Target, a bacterial PilZ domain-containing protein: MSKDPTEKMTEEKRQESRSTQIQNYRVEIKLVGEPIYQFRVVDVSSKGAGLLVNENSRFLKKIEVGQVVDADFISPQGSNPSGLYQAEIRHITQADESRYKGLRLVGIRIREKLIQA

Starting binder, a nanobody (VHH): QVQLVESGGGLVQAGASLRLSCAASGSIDSDRIRAMGWYRQAPGKQRELVAAILSGSGRTNYADSVKGRFTISRDRAKNMVYLQMNSLKPEDTAVYYCNFLYREDERSTDSWGQGTQVTVSS

In silico complex, binder last:
């Protein structure tokens, strides 16, 4: 029988920390001739991210699948990916309307880190 | 095509300060500059990032070894970038290179200065 309350509290803290990290994770993209766009993410990993983009955003009219962009991954805890990367637009799809009404999902794939830290 | 010129290097004693400057010349479309920064290379070591500043947001990144001692800043109107180096240590001895990251049509490319020597004696 496990009676370790410390282990239980630590796991709850880990779950809250992970959720807060995702909610506070941002990706910024600067396109030539445009202001900086900042997006929340549905997921992020060493391979890329799923960006939440307002369906009416000019950003959607300025990108296309296969386009290479410079993306600044802003990690709330400094975990990777963090910093400026070259990334490729992989897909532009409907976000889950039950959770993300009025949003598109833009998938980006990391190709290389541009600023090594 | 951008030409970068560093200045401000030299020989100093441990604990001293130096300020590096980098001036960009030539036809510069500042909307295409993605990042400006400083790298360094000590003898026998790989070139490493010291500090960078993103042109759009102004967000900065520092190597762990220089955090709290070095400060990167920029003059956006003049496309200049600076590195204030305080509390210098012998391990900061290196050639320091200015770097601008530019966005061309389908890719981003680097421009590098010639480097400026910083030597910190114990």
């Amino acid at each position: 029988m496990s009676k370790d309350p410390t282990e239980k509290m630590t796991e709850e803290k880990r779950q809250e920390s992970r959720s807060t990290q995702i909610q506070n994770y941002r990706v910024e993209i600067k396109l030539v001739g445009e202001p900086i766009y900042q997006f929340r993410v549905v997921d992020v990993s060493s391979k890329g991210a799923g960006l939440l983009v307002n369906e009416n955003s000019r950003f959607l009219k300025k990108i296309e699948v296969g386009q290479v962009v410079d993306a600044d991954f802003i990690s709330p805890q400094g975990s990777n990916p963090s910093g400026l990367y070259q990334a490729e637009i992989r897909h532009i799809t409907q976000a889950d309307e039950s959770r993300y009404k009025g949003l598109r999902l833009v998938g980006i794939r990391i190709r290389e880190k541009l600023i090594q830290a | 095509q951008v030409q970068l010129v560093e200045s401000g290097g030299g020989l100093v004693q441990a604990g001293a300060s130096l300020r590096l400057s980098c001036a960009a010349s030539g036809s510069i479309d500042s909307d295409r500059i993605r990042a400006m920064g400083w790298y360094r290379q000590a003898p026998g070591k790989q070139r490493e990032l010291v500090a960078a500043i993103l042109s759009g947001s102004g967000r900065t990144n520092y190597a762990d070894s220089v955090k709290g001692r070095f400060t990167i800043s920029r003059d956006r109107a003049k496309n200049m970038v600076y590195l204030q180096m305080n509390s210098l240590k012998p391990e900061d001895t290196a050639v320091y290179y200015c770097n601008f990251l530019y966005r061309e049509d389908e890719r981003s490319t680097d421009s590098w200065g010639q480097g400026t020597q910083v030597t910190v004696s114990s």

The site combines charged and nonpolar surfaces. The target's strands present Lys30, Asp70 and Asp72 alongside Ile74 and Leu84, and its loops add Val32, Ile36, Leu114 and Ile115. The starting binder pairs Asp31 with the lysine and Arg34, Arg59 and Arg103 with the aspartates, while its framework Leu49 lies against target residues 115 to 117. Numbering is sequential along each chain and follows no antibody scheme.

All structures and outcomes here are computed predictions, and no binding has been measured. Each round makes one swap in the binder, working from the best design so far.

## Round 1: position 56

Glycine 56 to arginine changes a CDR2 residue that only grazes target Ile36. The swap pushes predicted binding sharply downward. No reliable pose emerges, possibly because a positive charge is unwelcome near target Lys30.

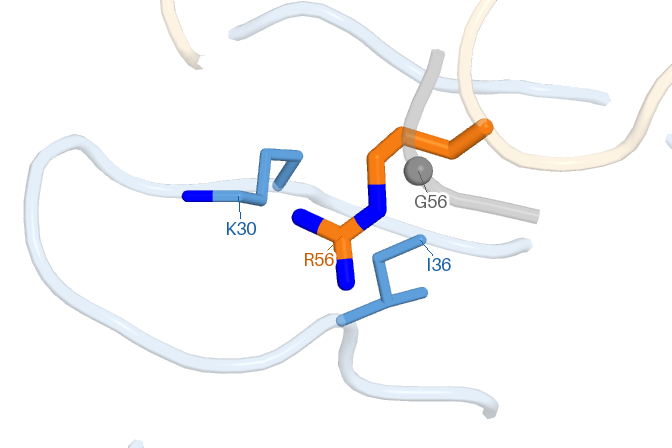
Glycine 56 (gray) to arginine (orange), with target Lys30 and Ile36 in blue. Each close-up shows one of several predicted models, with close polar atoms joined by dashes; the description keeps to bonds found in a majority of the models.

## Round 2: position 56

Glycine 56 to leucine puts a branched, nonpolar side chain at the same spot beside target Ile36. The variant is predicted to bind far less strongly than the starting design. Its placement is uncertain, and nonpolar bulk alone appears not to suit this position.

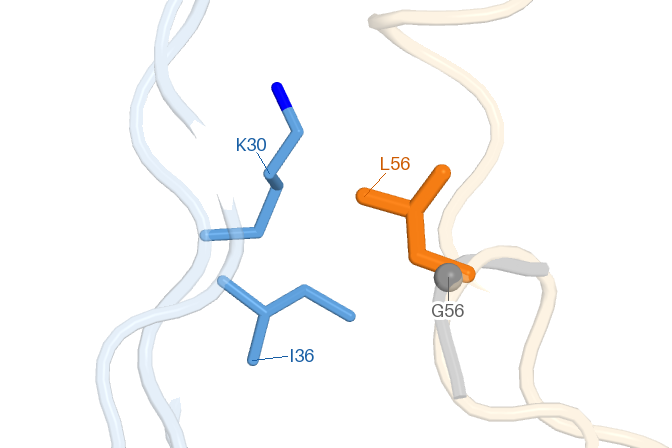
Glycine 56 to leucine, with target Lys30 and Ile36.

## Round 3: position 103

Arginine 103 to serine shortens a CDR3 residue that forms a salt bridge with target Asp70 and a hydrogen bond to the backbone of target Val68. With this swap, the starting design is expected to remain much the better binder. The variant has no dependable pose, and serine is probably too short to span both partners.

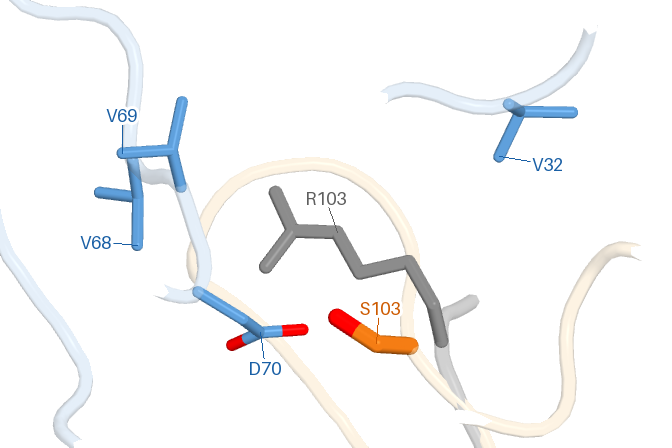
Arginine 103 to serine, overlaid on the earlier pose, with target Val68 and Asp70.

## Round 4: position 35

Alanine 35 to proline alters a CDR1 residue resting on target Ile115. With the swap applied, predicted binding is greatly reduced. The complex cannot be modelled with confidence. Proline restricts the backbone and lacks an amide hydrogen, so it may distort this segment.

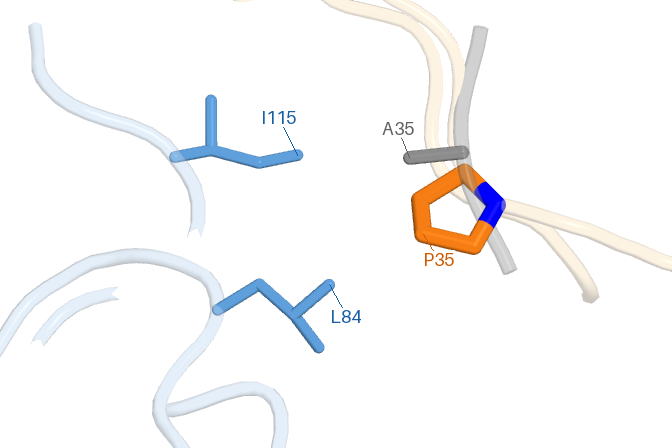
Alanine 35 to proline, overlaid on the earlier pose, with target Leu84 and Ile115.

## Round 5: position 59

Arginine 59 to serine replaces a CDR2 residue that pairs with target Asp72 and leans on target Ile74. Modelled with the target, the variant seems a far weaker binder. It finds no clear pose, plausibly because serine has neither the charge nor the reach for those contacts.

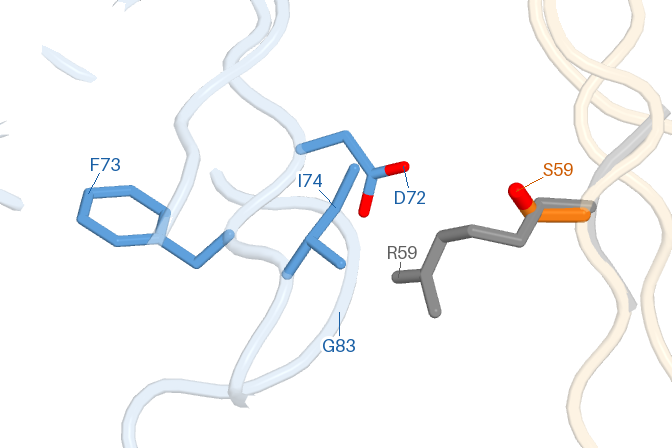
Arginine 59 to serine, overlaid on the earlier pose, with target Asp72 and Ile74.

## Round 6: position 56

Glycine 56 to tyrosine adds an aromatic ring where the binder just brushes target Ile36. The swap reinforces the predicted interaction and is carried forward.

Tyr56 lies against target Lys30 and Ile36. Elsewhere, binder Arg34 gains contact with target Leu114, while hydrogen bonds from binder Arg103 to target Val68 and from binder Ser108 to target Asp70 drop out. A flat ring may cover the isoleucine and the lysine's hydrocarbon stem in a way that leucine and arginine cannot.

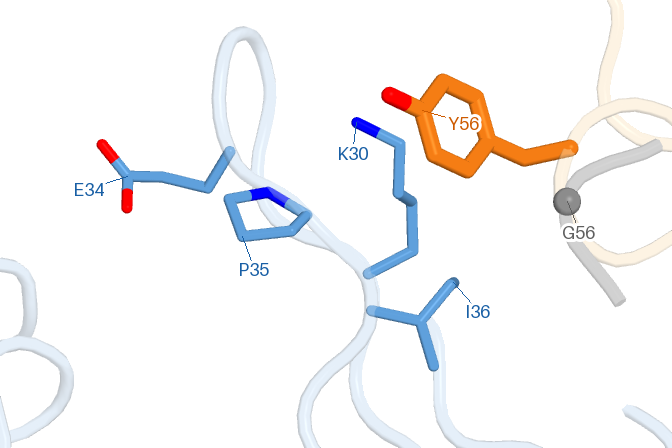
Glycine 56 to tyrosine, with target Lys30, Glu34, Pro35 and Ile36.

## Round 7: position 34

Arginine 34 to tyrosine changes a CDR1 residue that forms a salt bridge with target Asp70 and touches target Leu114. The swap drives computed binding steeply downward. No trustworthy pose results, and the lost charge pairing is a likely cause.

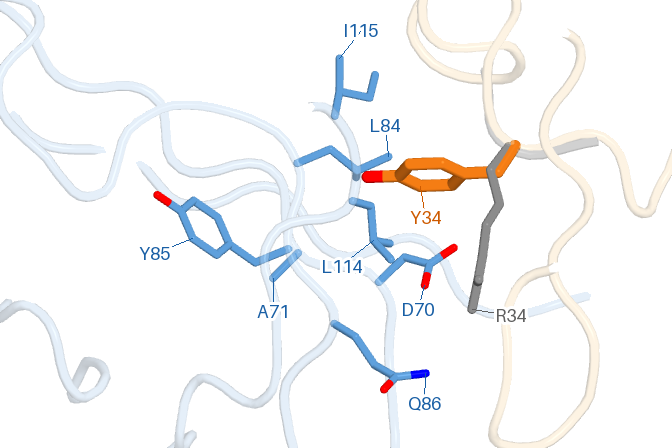
Arginine 34 to tyrosine, overlaid on the earlier pose, with target Asp70, Leu84 and Leu114.

## Round 8: position 101

Leucine 101 to isoleucine reshapes a CDR3 residue that sits against target Leu114. The variant is predicted to bind far more strongly than the best design so far, and the swap is kept alongside Tyr56.

Ile101 reaches both Leu114 and Ile115 of the target. Binder Arg32 picks up contact with target Val32, binder Arg34 trades target Leu114 for Lys30, and binder Arg103 recovers its backbone hydrogen bond. Branching closer to the backbone may fit this nonpolar patch better and help seat the neighbouring loops.

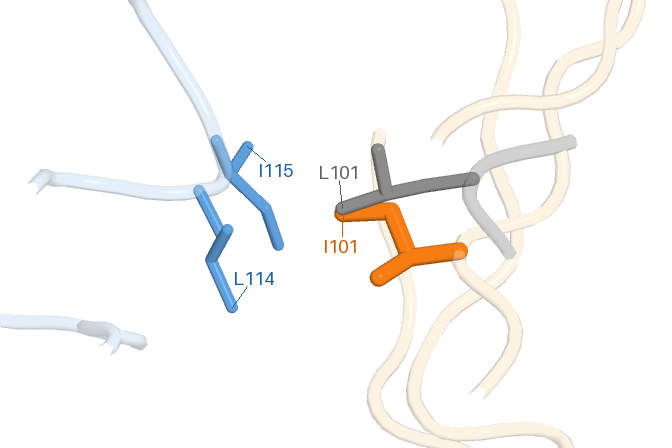
Leucine 101 to isoleucine, with target Leu114 and Ile115.

## Round 9: position 34

Arginine 34 to lysine keeps the charge of a residue that pairs with target Asp70 and, despite their like charges, touches target Lys30. If the swap is made, the best design so far is expected to be the better binder by a wide margin.

Lys34 retains the salt bridge but leaves target Lys30, and binder Asp31 and Arg32 lose their hold on target Lys30, Val32 and Gly33. Arginine's broad guanidinium group seems to position CDR1 as charge alone cannot.

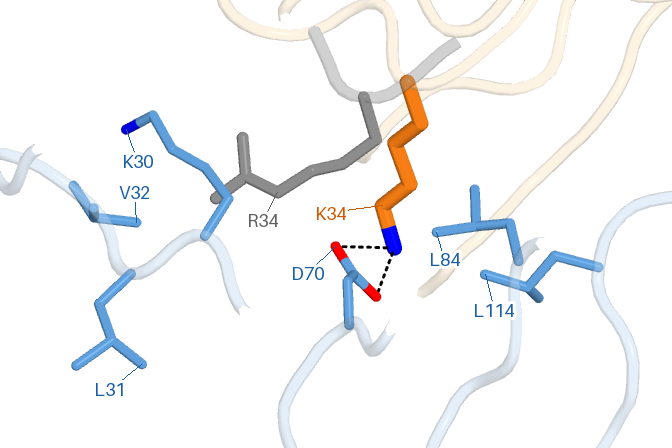
Arginine 34 to lysine, with target Lys30, Val32 and Asp70.

## Round 10: position 54

Leucine 54 to tyrosine enlarges a CDR2 residue nestled against target Asp72 and Leu84. With this change, modelled binding is reduced. The ring adds contacts with target Gly83 and Ile115, but binder Tyr56 comes off target Ile36, suggesting that the extra bulk displaces the loop.

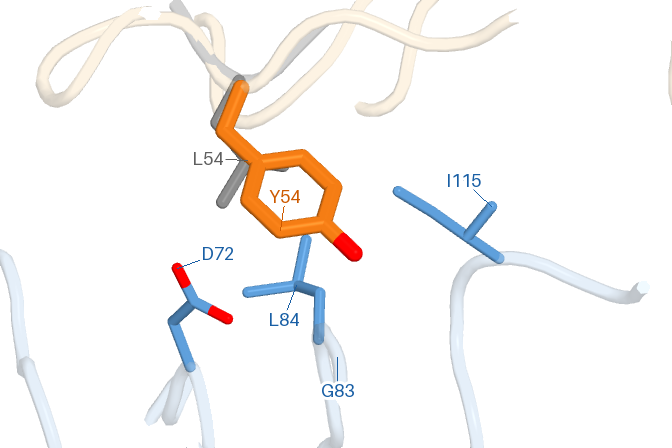
Leucine 54 to tyrosine, with target Asp72, Gly83, Leu84 and Ile115.

## Round 11: position 56

Tyrosine 56 to phenylalanine removes the hydroxyl from the ring lying on target Lys30 and Ile36. In the modelled complex, the variant seems about equal as a binder. Both contacts persist, so the ring is probably what matters. Tyr56 stays.

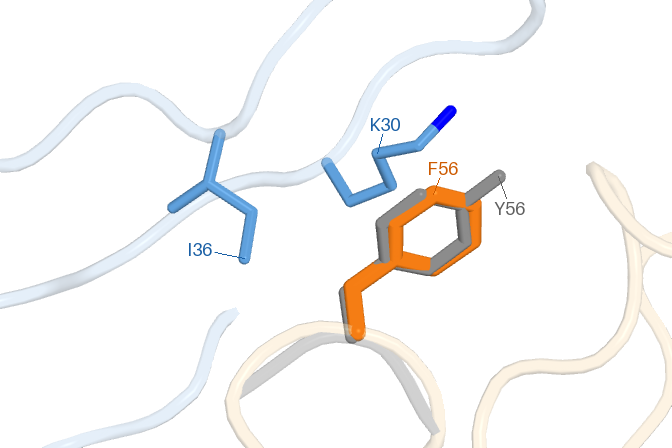
Tyrosine 56 to phenylalanine, with target Lys30 and Ile36.

## Round 12: position 103

Arginine 103 to lysine offers a different positive group to target Asp70 and the Val68 backbone. The swap severely undermines the predicted interaction.

Lysine keeps both contacts, and binder Ser108 gains one with target Leu114. However, binder Arg34 and Leu49 slip from target Lys30 and Ile115, respectively. The local contacts do not explain the drop, though arginine's shape may help align the wider interface.

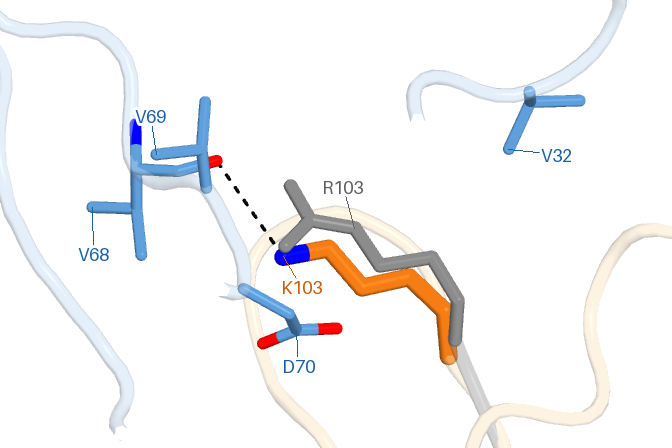
Arginine 103 to lysine, with target Val68 and Asp70.

## Round 13: position 57

Serine 57 to proline stiffens CDR2 at a residue that skims target Glu28 and Ile36. The swap moves predicted binding downward. Proline touches them just as lightly, while binder Leu49 loses target Ala117 and binder Arg59 loses target Ile74, perhaps through a change in loop shape.

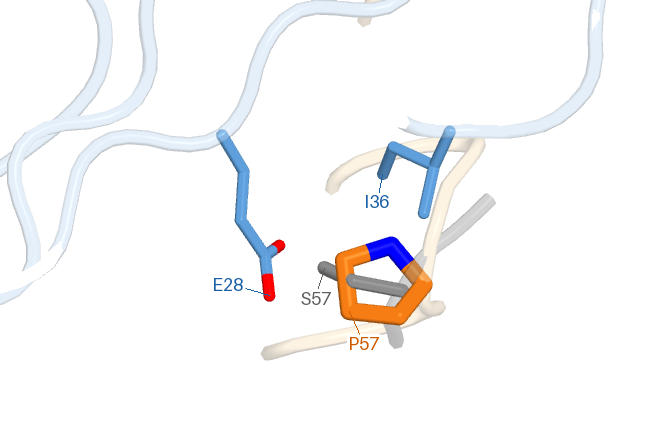
Serine 57 to proline, with target Glu28 and Ile36.

## Round 14: position 56

Tyrosine 56 to arginine exchanges the ring on target Lys30 and Ile36 for a flexible, charged chain. The variant is computed to bind much less strongly than the best design so far. As in round 1, its pose is unresolved, consistent with repulsion from the target's lysine and, here, loss of the ring.

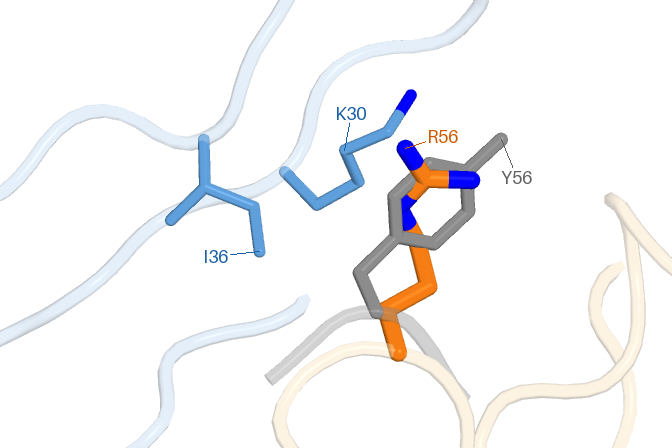
Tyrosine 56 to arginine, with target Lys30 and Ile36.

## Round 15: position 35

Alanine 35 to valine enlarges a residue now in only marginal contact with target Leu84 and Ile115. The best design so far is expected to outperform this variant by far. Valine meets target Ile115, but binder Leu49 loses that contact, and binder Arg32 and Arg34 no longer rest on target Val32 and Lys30. There appears to be room for only a small side chain.

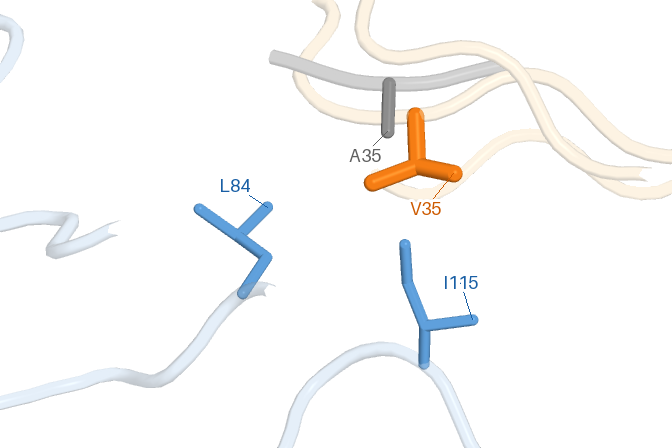
Alanine 35 to valine, with target Leu84 and Ile115.

## Round 16: position 57

Serine 57 to phenylalanine places a large ring where serine hardly reaches target Glu28 and Ile36. With the ring in place, predicted binding is heavily reduced.

Phe57 contacts target Glu28, Ile29, Lys30, Ile36, Asp72 and Leu84, but the pose shifts. The binder gains contacts at target Leu114 and Ala117, while its Asp31 and Arg32 release target Lys30, Val32 and Gly33. The ring apparently makes room for itself at the expense of CDR1.

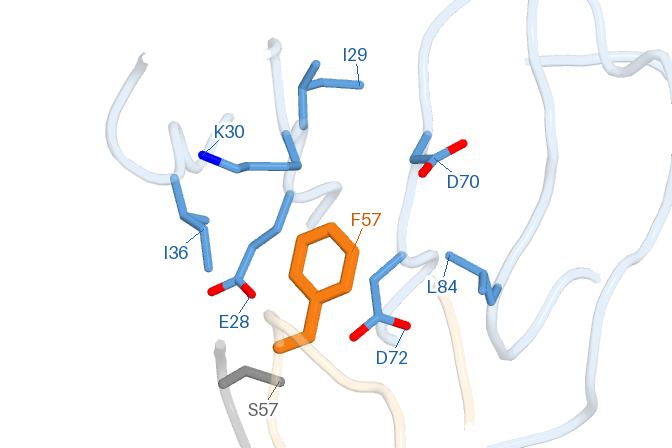
Serine 57 to phenylalanine, with target Glu28, Lys30, Ile36, Asp72 and Leu84.

## Round 17: position 108

Serine 108 to threonine adds a methyl group to a CDR3 residue that, in the best design so far, again hydrogen-bonds to target Asp70. As modelled, the variant binds about equally well. Threonine keeps the bond and rests against target Asp70 and Leu114, seemingly to little benefit. Ser108 stays.

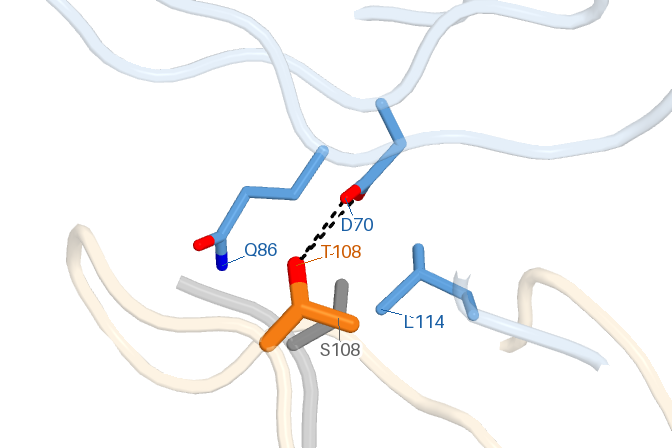
Serine 108 to threonine, with target Asp70, Gln86 and Leu114.

## Round 18: position 108

Serine 108 to glutamate replaces the hydroxyl bonded to target Asp70 with a carboxylate. Owing to the swap, the computed interaction is greatly weakened. Glutamate hydrogen-bonds to target Gln86 but brings its negative charge close to Asp70, and binder Arg34 lifts off target Lys30. Repulsion probably outweighs the new bond.

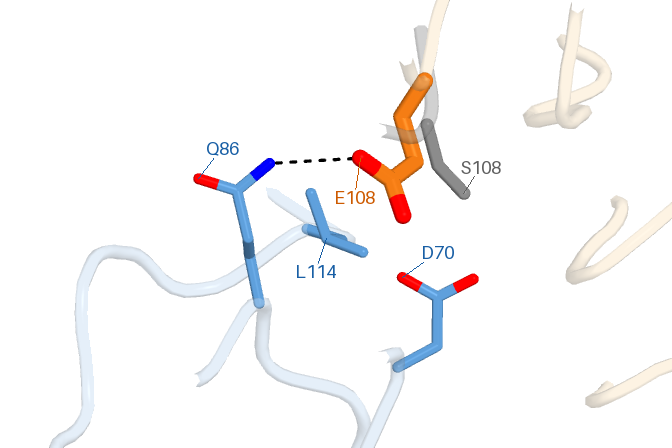
Serine 108 to glutamate, with target Asp70, Gln86 and Leu114.

## Round 19: position 54

Leucine 54 to phenylalanine sets a nonpolar ring where leucine meets target Asp72 and Leu84. The swap sends predicted binding far downward. Phe54 keeps those contacts and reaches target Ile115, which binder Leu49 loses. As with tyrosine, a ring here seems to disturb packing elsewhere.

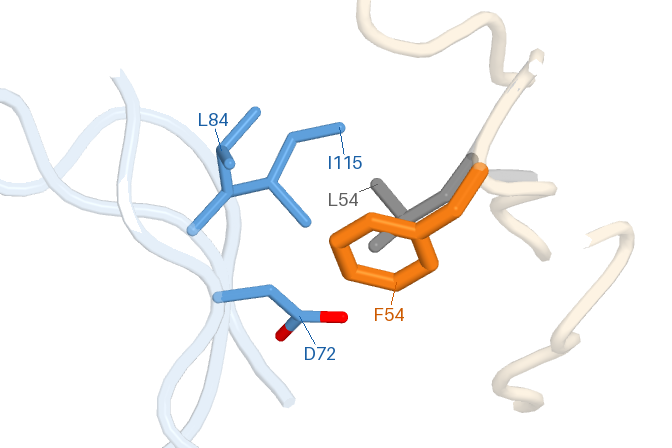
Leucine 54 to phenylalanine, with target Asp72, Leu84 and Ile115.

## The resulting design

The best design overall carries glycine 56 to tyrosine and leucine 101 to isoleucine. It is predicted to bind far better than the starting design, and its interface is modelled with confidence.

Final binder: QVQLVESGGGLVQAGASLRLSCAASGSIDSDRIRAMGWYRQAPGKQRELVAAILSYSGRTNYADSVKGRFTISRDRAKNMVYLQMNSLKPEDTAVYYCNFIYREDERSTDSWGQGTQVTVSS

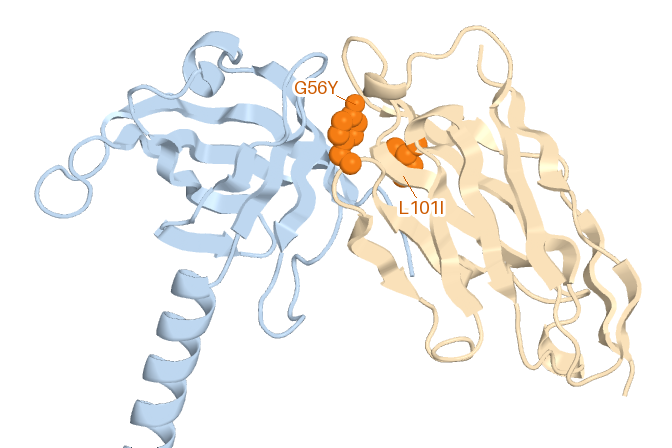
The final complex, with the target in pale blue, the binder in pale orange and the changed side chains as orange spheres.

## What this target wants from a binder

The predictions favor arginines at binder positions 34 and 103 facing target Asp70, and at 59 facing target Asp72. Lysine does not substitute at 34 or 103, even with the salt bridge intact. Binder Asp31 and Arg32 hold the target's stretch from Lys30 to Gly33, and a small hydroxyl side chain at binder position 108 suits target Asp70.

For packing, they favor tyrosine or phenylalanine at binder position 56, over target Lys30 and Ile36, and isoleucine at 101, against target Leu114 and Ile115. Binder Leu49 and Ala52 also cover Ile115, and binder Leu54 fits against target Asp72 and Leu84.

In the binder, they disfavor proline or added bulk at 35 and 57, aromatic rings at 34 and 54, arginine or leucine at 56, and negative charge at 108. Several of these swaps gain local contacts while costing others, so a new side chain is best judged by its effect on the whole interface.